# The interface between a minibinder and a Carnobacterium universal stress protein

A proline just ahead of a β-strand marked the centre of the site on the target, a universal stress protein from Carnobacterium. A 72-residue minibinder paired its own strand with that strand and laid its second helix across the proline and a neighbouring hydrophobic patch. Every statement about binding here rests on a computed assessment of a predicted structure, with nothing measured.

Target sequence: MNLLVPMDMDETSKHALQEAIKLAKSFKELGKITILHVINREIAPDAVETTVDLESKLHEETNAYLTKVKHIVEKANLAVEIVALEGFAATKILDFEKKNPVDFIVIGHHNRKGLDRIVVGSVSKKIIHDAACPVIVVK

Starting binder sequence: MRPDYTPEQRARYRRLLERQARRLGDPGAPPIYEVPGGPDVIVLMPWTDDPAIREAARRAVLEFMRAALGED

Computed backbone of the complex, before any changes:
């Protein structure tokens, strides 16, 4: 079983990864986790005032976190792959799912009140509507 | 994914989930499944008429449910 976990460094995606690890450990054949991070370049406005040092620090923090997450998955005796892509997140996630063996996409949601309602962002909505595999939403 | 369900509760959930998974892609089937063993997830089926994708999704969900219930 191959699990795809989109990661965007917020708590919802971190919680989704924790659930994905539990699920992968429960399969008869131990699962593989692909951690997919999409770098969004559309947010740079007039980038003339953006410093290279700030961008370097953000990349370092992301890489450090992804390395830590990879280590956690490896310590659970699971196969893990880190994939970093650039572009529109939903497009890159869905393209990856179409070109690679993915049995589930695991995403988080923004339900802070514990209600059984699913409140998801625009990227997650596109994944839910367009994915060709089941989507696991972590509450 | 080892819930503290009684054997009767596990059998009931398994039958419900397997029935729903067998109906995957039917016009009247629910697109949403809850996982027993931790109501912290919801499984959403793909929105497609492609029978190959629906069959692959059904098999994946059935295996997921068996793993979540701790059964072979």
């Amino acid at each position: 079983m191959n699990l795809l976990v989109p990661m965007d460094m917020d708590e919802t995606s971190k919680h989704a990864l924790q659930e994905a690890i539990k699920l992968a450990k429960s399969f008869k054949e131990l699962g593989k986790i692909t951690i997919l991070h999409v770098i969004n370049r559309e947010i740079a406005p007039d980038a003339v005032e953006t410093t290279v040092d700030l961008e370097s620090k953000l990349h370092e923090e992301t890489n450090a976190y992804l390395t830590k997450v990879k280590h956690i998955v490896e310590k659970a005796n699971l196969a893990v792959e880190i994939v970093a892509l650039e572009g529109f997140a939903a497009t890159k996630i869905l393209d990856f799912e179409k070109k690679n063996p993915v049995d589930f996409i695991v995403i988080g949601h923004h339900n802070r009140k514990g209600l059984d309602r699913i409140v998801v962002g625009s990227v997650s909505k596109k994944i839910i509507h367009d994915a060709a595999c089941p989507v696991i939403v972590v509450k | 994914m080892r819930p503290d369900y009684t054997p009767e509760q596990r059998a009931r959930y398994r039958r419900l989930l397997e029935r729903q998974a067998r109906r995957l892609g039917d016009p009247g089937a629910p697109p949403i499944y809850e996982v027993p063993g931790g109501p912290d997830v919801i499984v959403l089926m793909p929105w497609t008429d492609d029978p190959a994708i629906r069959e692959a999704a059904r098999r994946a969900v059935l295996e997921f449910m068996r793993a979540a219930l701790g059964e072979d």

In the starting model, binder Asp40, Ile42 and Leu44 formed backbone hydrogen bonds with target Lys139, Val137 and Val135, respectively. The binder's helix ran from target Ala132 past Pro134 and Phe104 to Phe27. Each step below introduced a pair of mutations into the template, the best binder up to that point, and was compared with it.

## The loops flanking the binder strand

Step 1 changed aspartate 40 to leucine and tryptophan 47 to glycine, and the modelled interaction became weaker. In the template, binder Asp40 had bonded to target Lys139 through the backbone, while binder Trp47 only grazed target His129. The variant could not be placed reliably, so its contacts were unknown. Loss of an acid near a lysine, or extra flexibility from glycine, may have contributed.

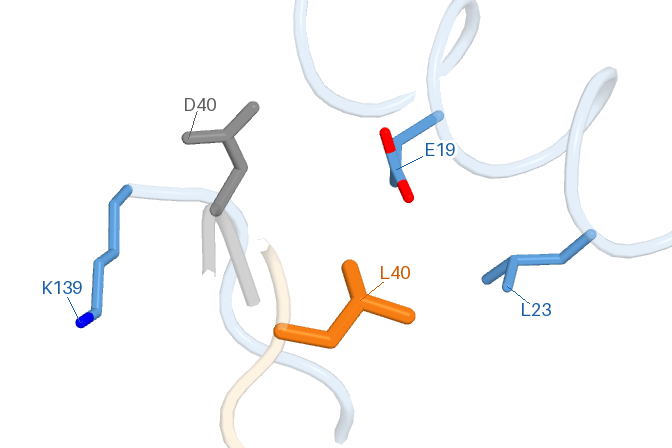
Aspartate 40 to leucine, overlaid on the template's pose near target Glu19, Leu23 and Lys139, with the old side chain gray, the new one orange and target residues blue. In every panel, a dashed line is a polar contact in that particular model; a bond that most other predictions lack is treated as absent in the text.

## The ends of the helix

In step 2, isoleucine 53 to leucine and alanine 67 to serine had a negative predicted effect. Binder Ile53 had rested on target Ala132, and binder Ala67 on target Ser26 and Phe27. No dependable pose emerged for the variant. Both mutations were conservative, but altered branching or an added hydroxyl could have disturbed these small packing contacts.

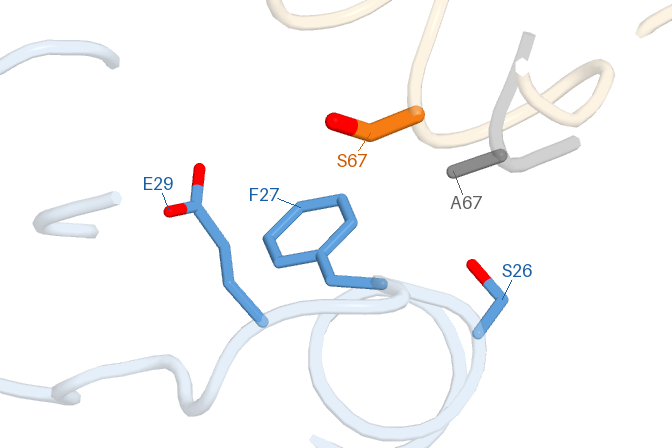
Alanine 67 to serine, beside target Ser26, Phe27 and Glu29.

## The loops and target His129

Step 3 combined glycine 38 to glutamate with tryptophan 47 to arginine, and the modelled interaction grew much stronger. Where tryptophan had merely brushed target His129, binder Arg47 lay against it and formed a hydrogen bond, as suits a long, flexible side chain with a polar tip. Binder position 38 had no persistent contact before or after. Some packing was lost, that of binder Val41 with target Ile136 and Val138 and that of binder Met45 with target Pro134. The new bond offered the most visible explanation, although neither mutation was tested alone. Both entered the template.

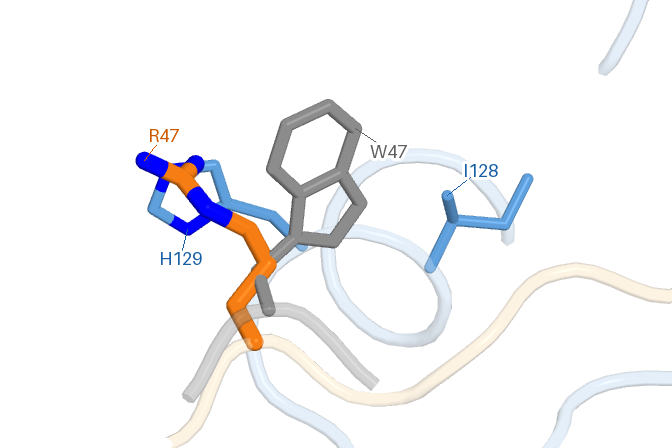
Tryptophan 47 to arginine, with target Ile128 and His129.

## Around target Phe104 and Pro134

Alanine 60 to glutamate and glutamate 63 to aspartate, in step 4, had a strongly negative predicted effect. Binder Ala60 had sat against target Phe104, and binder Glu63 against target Met1. The variant's placement was uncertain, but forcing a carboxylate against an aromatic ring, in a space that had held a methyl group, would plausibly be costly.

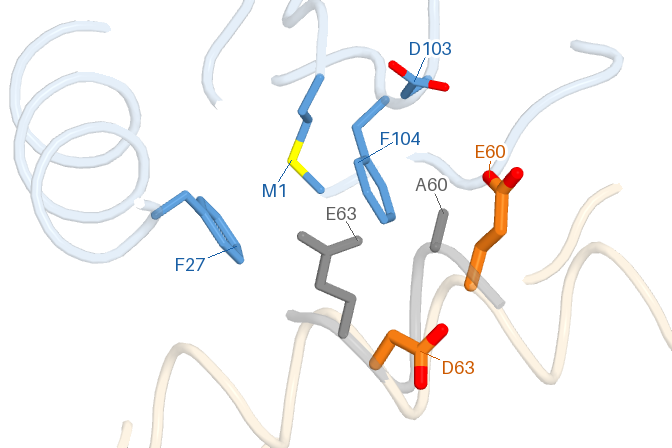
Alanine 60 to glutamate and glutamate 63 to aspartate, near target Met1, Phe27, Asp103 and Phe104.

With leucine 44 to phenylalanine and proline 46 to methionine in step 5, the modelled interaction became far weaker. Binder Leu44 had contacted target Ile128 and Val137, while binder Pro46 had nestled against target Ala132, Cys133 and Pro134. The prediction settled on no clear arrangement. Methionine lacks the ring that restrains proline's backbone and may have loosened the loop, though the bulkier phenylalanine could also have interfered.

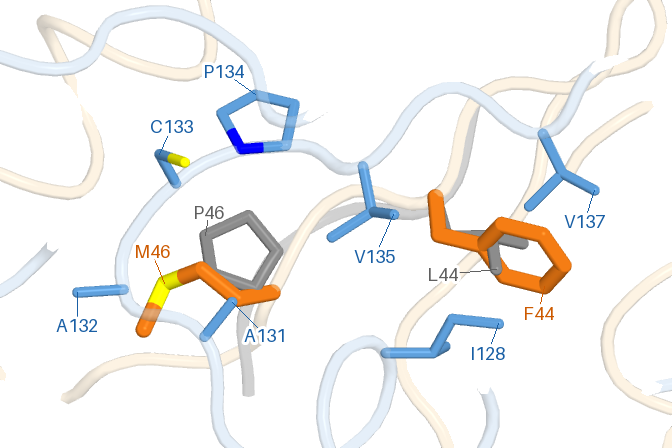
Leucine 44 to phenylalanine and proline 46 to methionine, with target Ile128, Ala132, Pro134 and Val137.

## The margins of the site

Step 6 changed aspartate 40 to tyrosine and arginine 47 to alanine, with a large negative predicted effect. The original residues had hydrogen-bonded to target Lys139 and His129, respectively, and no trustworthy pose showed what replaced those bonds. Alanine could not supply arginine's reach or its polar tip, a likely cost that could not be separated from any due to the tyrosine.

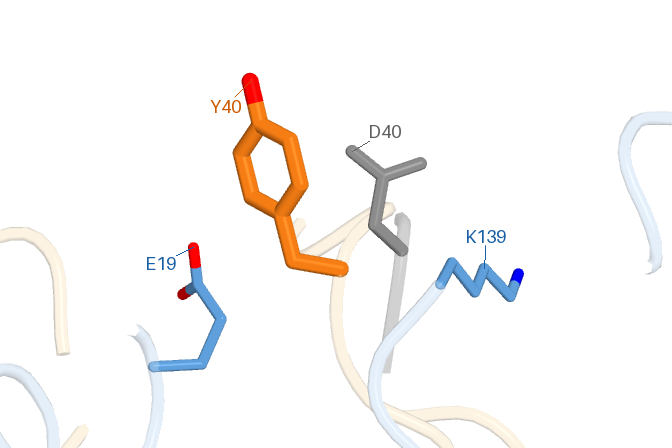
Aspartate 40 to tyrosine, near target Glu19 and Lys139.

After alanine 67 to tyrosine and glutamate 71 to tryptophan in step 7, the modelled interaction was much weaker. In the template, binder Ala67 lay against target Phe27, whereas the tyrosine met target Ser26 instead. Binder Glu71 had lightly touched target Lys28, and the tryptophan found no lasting partner. The large rings thus appeared to add little surface contact while giving up a hydrophobic one.

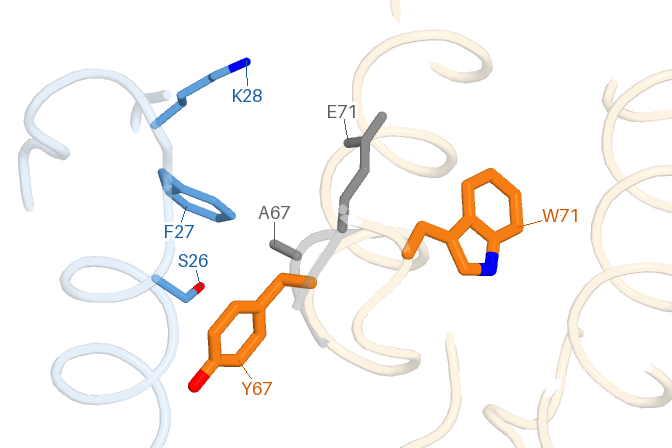
Alanine 67 to tyrosine and glutamate 71 to tryptophan, beside target Ser26, Phe27 and Lys28.

## The paired strands and the adjoining patch

Step 8 introduced valine 41 to threonine and phenylalanine 64 to tryptophan, and the predicted effect was negative. Binder Thr41, like the valine, only skimmed the target strand around Ile136. Binder Trp64 kept the phenylalanine's partners, target Leu23, Phe27, Phe104 and Ile136. The contacts therefore did not explain the result, although crowding or added polarity beside a hydrophobic patch was possible.

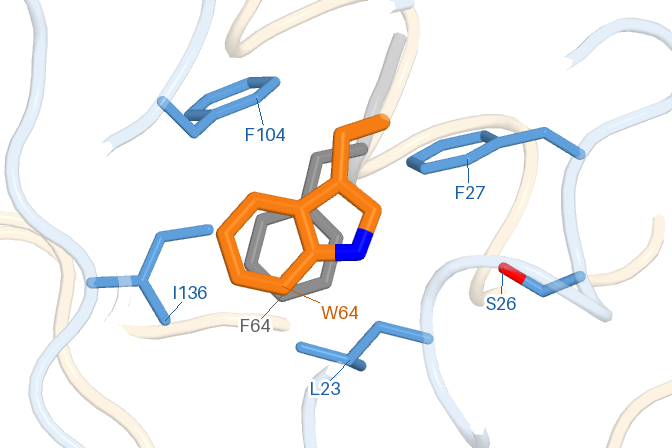
Phenylalanine 64 to tryptophan, among target Leu23, Phe27, Phe104 and Ile136.

In step 9, aspartate 40 to leucine and proline 46 to threonine greatly weakened the modelled interaction. The original residues had bracketed the binder strand, one bonding to target Lys139 and the other fitting the target loop at Pro134. The variant had no well-defined position. As in step 5, loss of the rigid proline was a reasonable suspect, but the same leucine had also appeared in the unfavourable step 1.

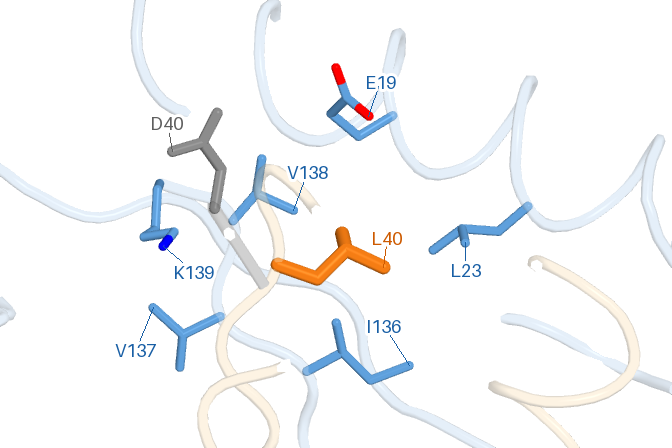
Aspartate 40 to leucine, with target Glu19, Leu23 and the stretch from Ile136 to Lys139.

Leucine 44 to glutamate and glutamate 63 to aspartate, in step 10, left the modelled interaction essentially unchanged. Binder Glu44 retained the backbone bond to target Val135 and the packing with target Ile128, but no longer met target Val137. Binder Asp63 lost touch with target Met1, and binder Arg2 came near the similarly charged target Lys22. Backbone pairing may have mattered more at binder position 44 than hydrophobicity. The tolerance of aspartate also pointed toward binder Glu60 as the likelier problem in step 4. The template was retained.

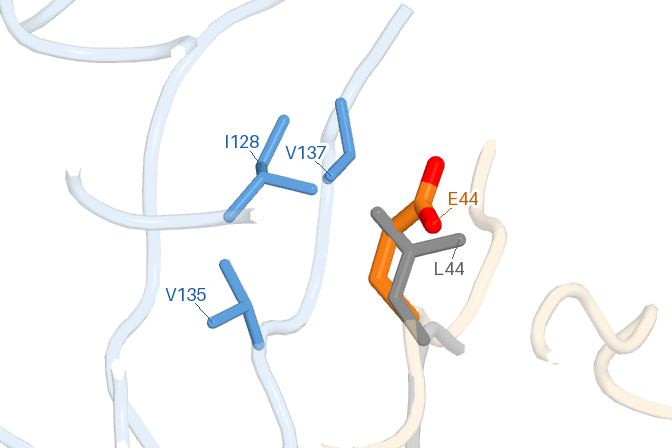
Leucine 44 to glutamate, against target Ile128, Val135 and Val137.

Step 11 paired alanine 57 to isoleucine with phenylalanine 64 to valine, and the predicted effect was strongly negative. Binder Ala57 had lain directly on target Pro134, and binder Phe64 had spanned the patch around target Phe104. Without a reliable pose, either an oversized isoleucine or reduced coverage by valine remained a possible cause.

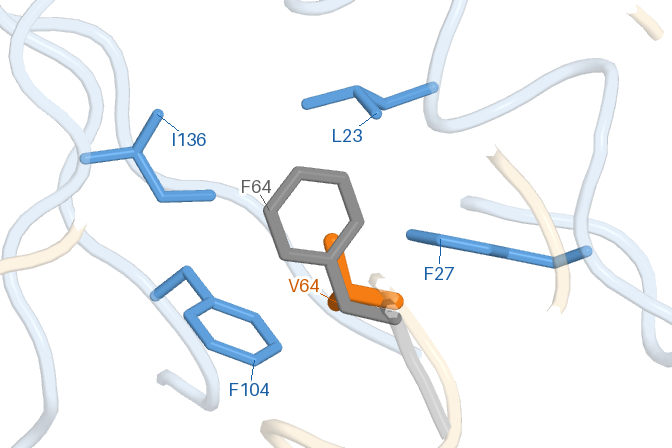
Phenylalanine 64 to valine, facing target Leu23, Phe27, Phe104 and Ile136.

When step 12 changed valine 43 to arginine and isoleucine 53 to phenylalanine, the modelled interaction weakened sharply. Binder Val43 had made glancing contact with target Pro134, Val135 and Ile136, and binder Ile53 had covered target Ala132. The variant could not be positioned with confidence. A long charged side chain beside the hydrophobic strand, or a ring against the target loop, might have kept the surfaces apart.

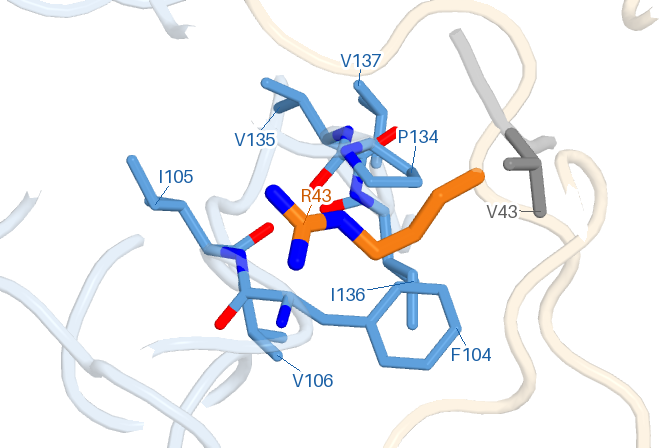
Valine 43 to arginine, overlaid on the template's pose near target Phe104, Pro134, Val135 and Ile136.

Proline 46 to threonine and glutamate 71 to serine made up step 13, whose predicted effect was again strongly negative. Binder Pro46 had fitted closely against target Ala132, Cys133 and Pro134, whereas binder Glu71 had scarcely reached target Lys28. No credible pose resulted. Every variant lacking this proline had now fared much worse, with a different companion mutation each time, which suggested that the proline mattered.

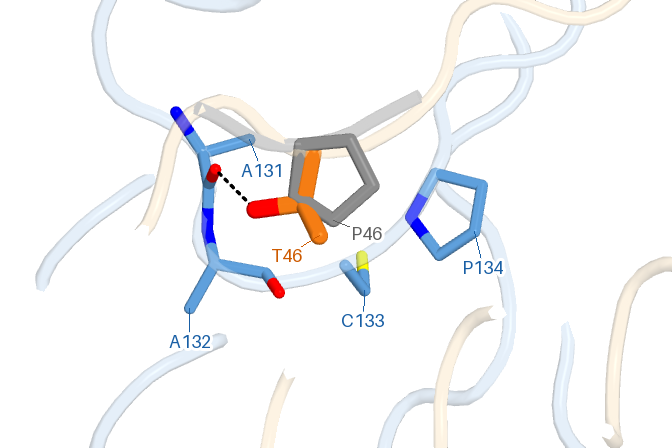
Proline 46 to threonine, beside target Ala131, Ala132, Cys133 and Pro134.

## The helix over target Phe27

Step 14 combined phenylalanine 64 to valine with alanine 67 to histidine, and the predicted effect was about neutral. Binder Val64 still reached target Phe27 and Phe104, but not Leu23 or Ile136. Binder His67 lay against target Ser26 and Phe27 and hydrogen-bonded to the serine's backbone, perhaps offsetting that loss. Since valine was tolerable here, suspicion for step 11 shifted toward binder Ile57. Neither mutation was kept.

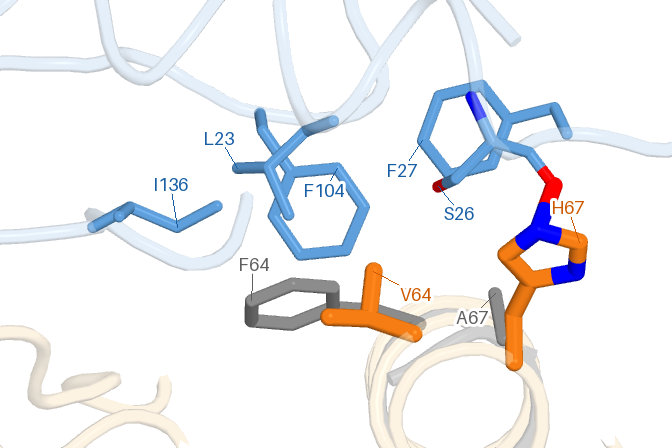
Phenylalanine 64 to valine and alanine 67 to histidine, with target Leu23, Ser26, Phe27, Phe104 and Ile136.

In step 15, alanine 56 to arginine and phenylalanine 64 to leucine strengthened the modelled interaction. Binder Leu64 kept target Phe27, Phe104 and Ile136 as partners and gave up only Leu23. Binder position 56 made no consistent contact in either form, so no new contact accounted for the gain. Leucine may have fitted the patch more comfortably, or arginine may have acted indirectly. This variant became the template.

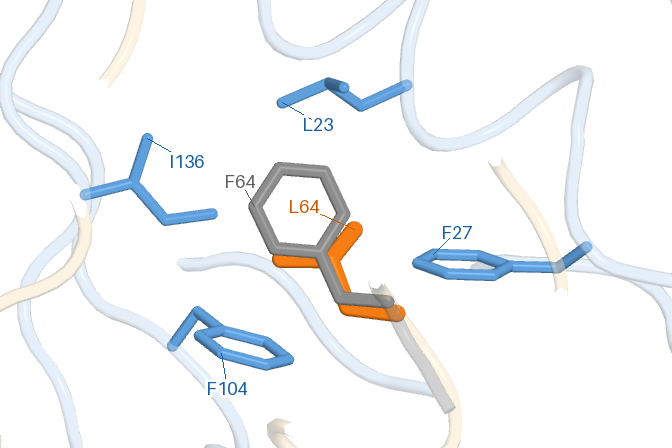
Phenylalanine 64 to leucine, among target Leu23, Phe27, Phe104 and Ile136.

## The strand beside target Lys139

Step 16 changed isoleucine 42 to tyrosine and glutamate 63 to alanine, with a positive predicted effect. Binder Tyr42 preserved the backbone bond to target Val137 but exchanged packing with target Ile118 and Val137 for contact with target Lys139. Binder Ala63 only brushed target Met1 and Phe27, where glutamate had leaned on the methionine. Tyrosine suits β-strands and can lie along a lysine's aliphatic chain, while alanine favours helices, so either could have helped. Both were adopted.

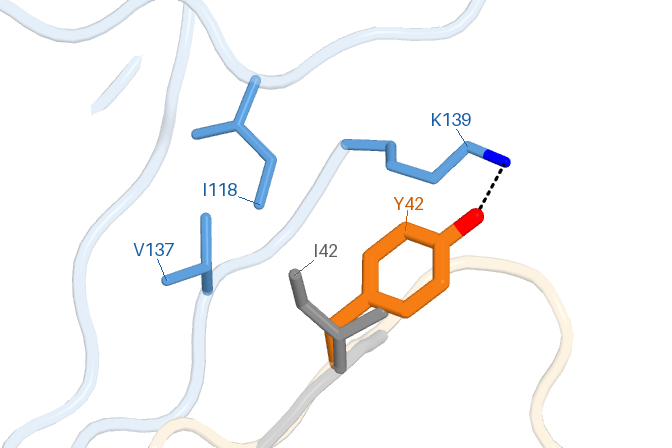
Isoleucine 42 to tyrosine, with target Ile118, Val137 and Lys139.

## The interface as a whole

The step 16 variant ranked highest, with a modelled interaction far stronger than the start's and a confidently predicted interface. It differed from the start by carrying Glu38, Tyr42, Arg47, Arg56, Ala63 and Leu64. In its model, binder Glu38 formed a salt bridge with target Lys22 and touched target Leu23, although it also lay near the like-charged target Glu19.

Final binder sequence: MRPDYTPEQRARYRRLLERQARRLGDPGAPPIYEVPGEPDVYVLMPRTDDPAIRERARRAVLALMRAALGED

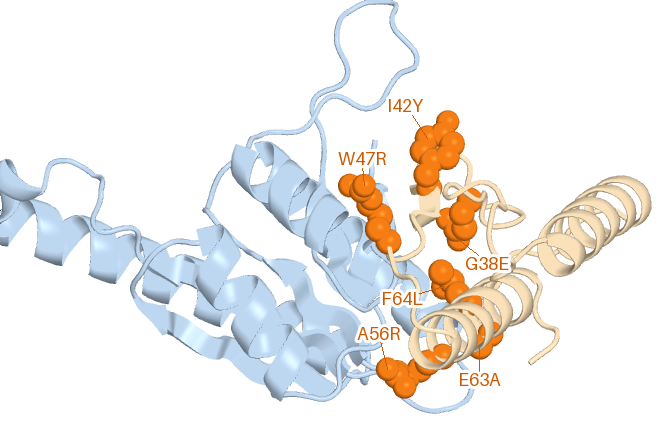
The final complex, with the target pale blue, the binder pale orange and the side chains that differ from the start as orange spheres.

The predictions favoured a binder that paired its backbone with the target through positions 40, 42 and 44. That segment accepted tyrosine at 42 and leucine or glutamate at 44, and did best flanked by Glu38 and Asp40 on one side and, on the other, a rigid Pro46 and an Arg47 able to bond to target His129. Along the binder helix, the preferred residues were isoleucine at 53, small alanines at 57 and 60 over target Pro134 and Phe104, and a medium-sized hydrophobic residue at 64. Binder Val61, never varied, shared that surface, and position 67 accommodated alanine or histidine.

Because mutations came in pairs, these preferences remained inferences. With that caution, the predictions argued against replacing binder Asp40 or Pro46, shortening Arg47, placing charge at 43 or 60, enlarging 53 or 57, and introducing tryptophan at 64 or tyrosine at 67.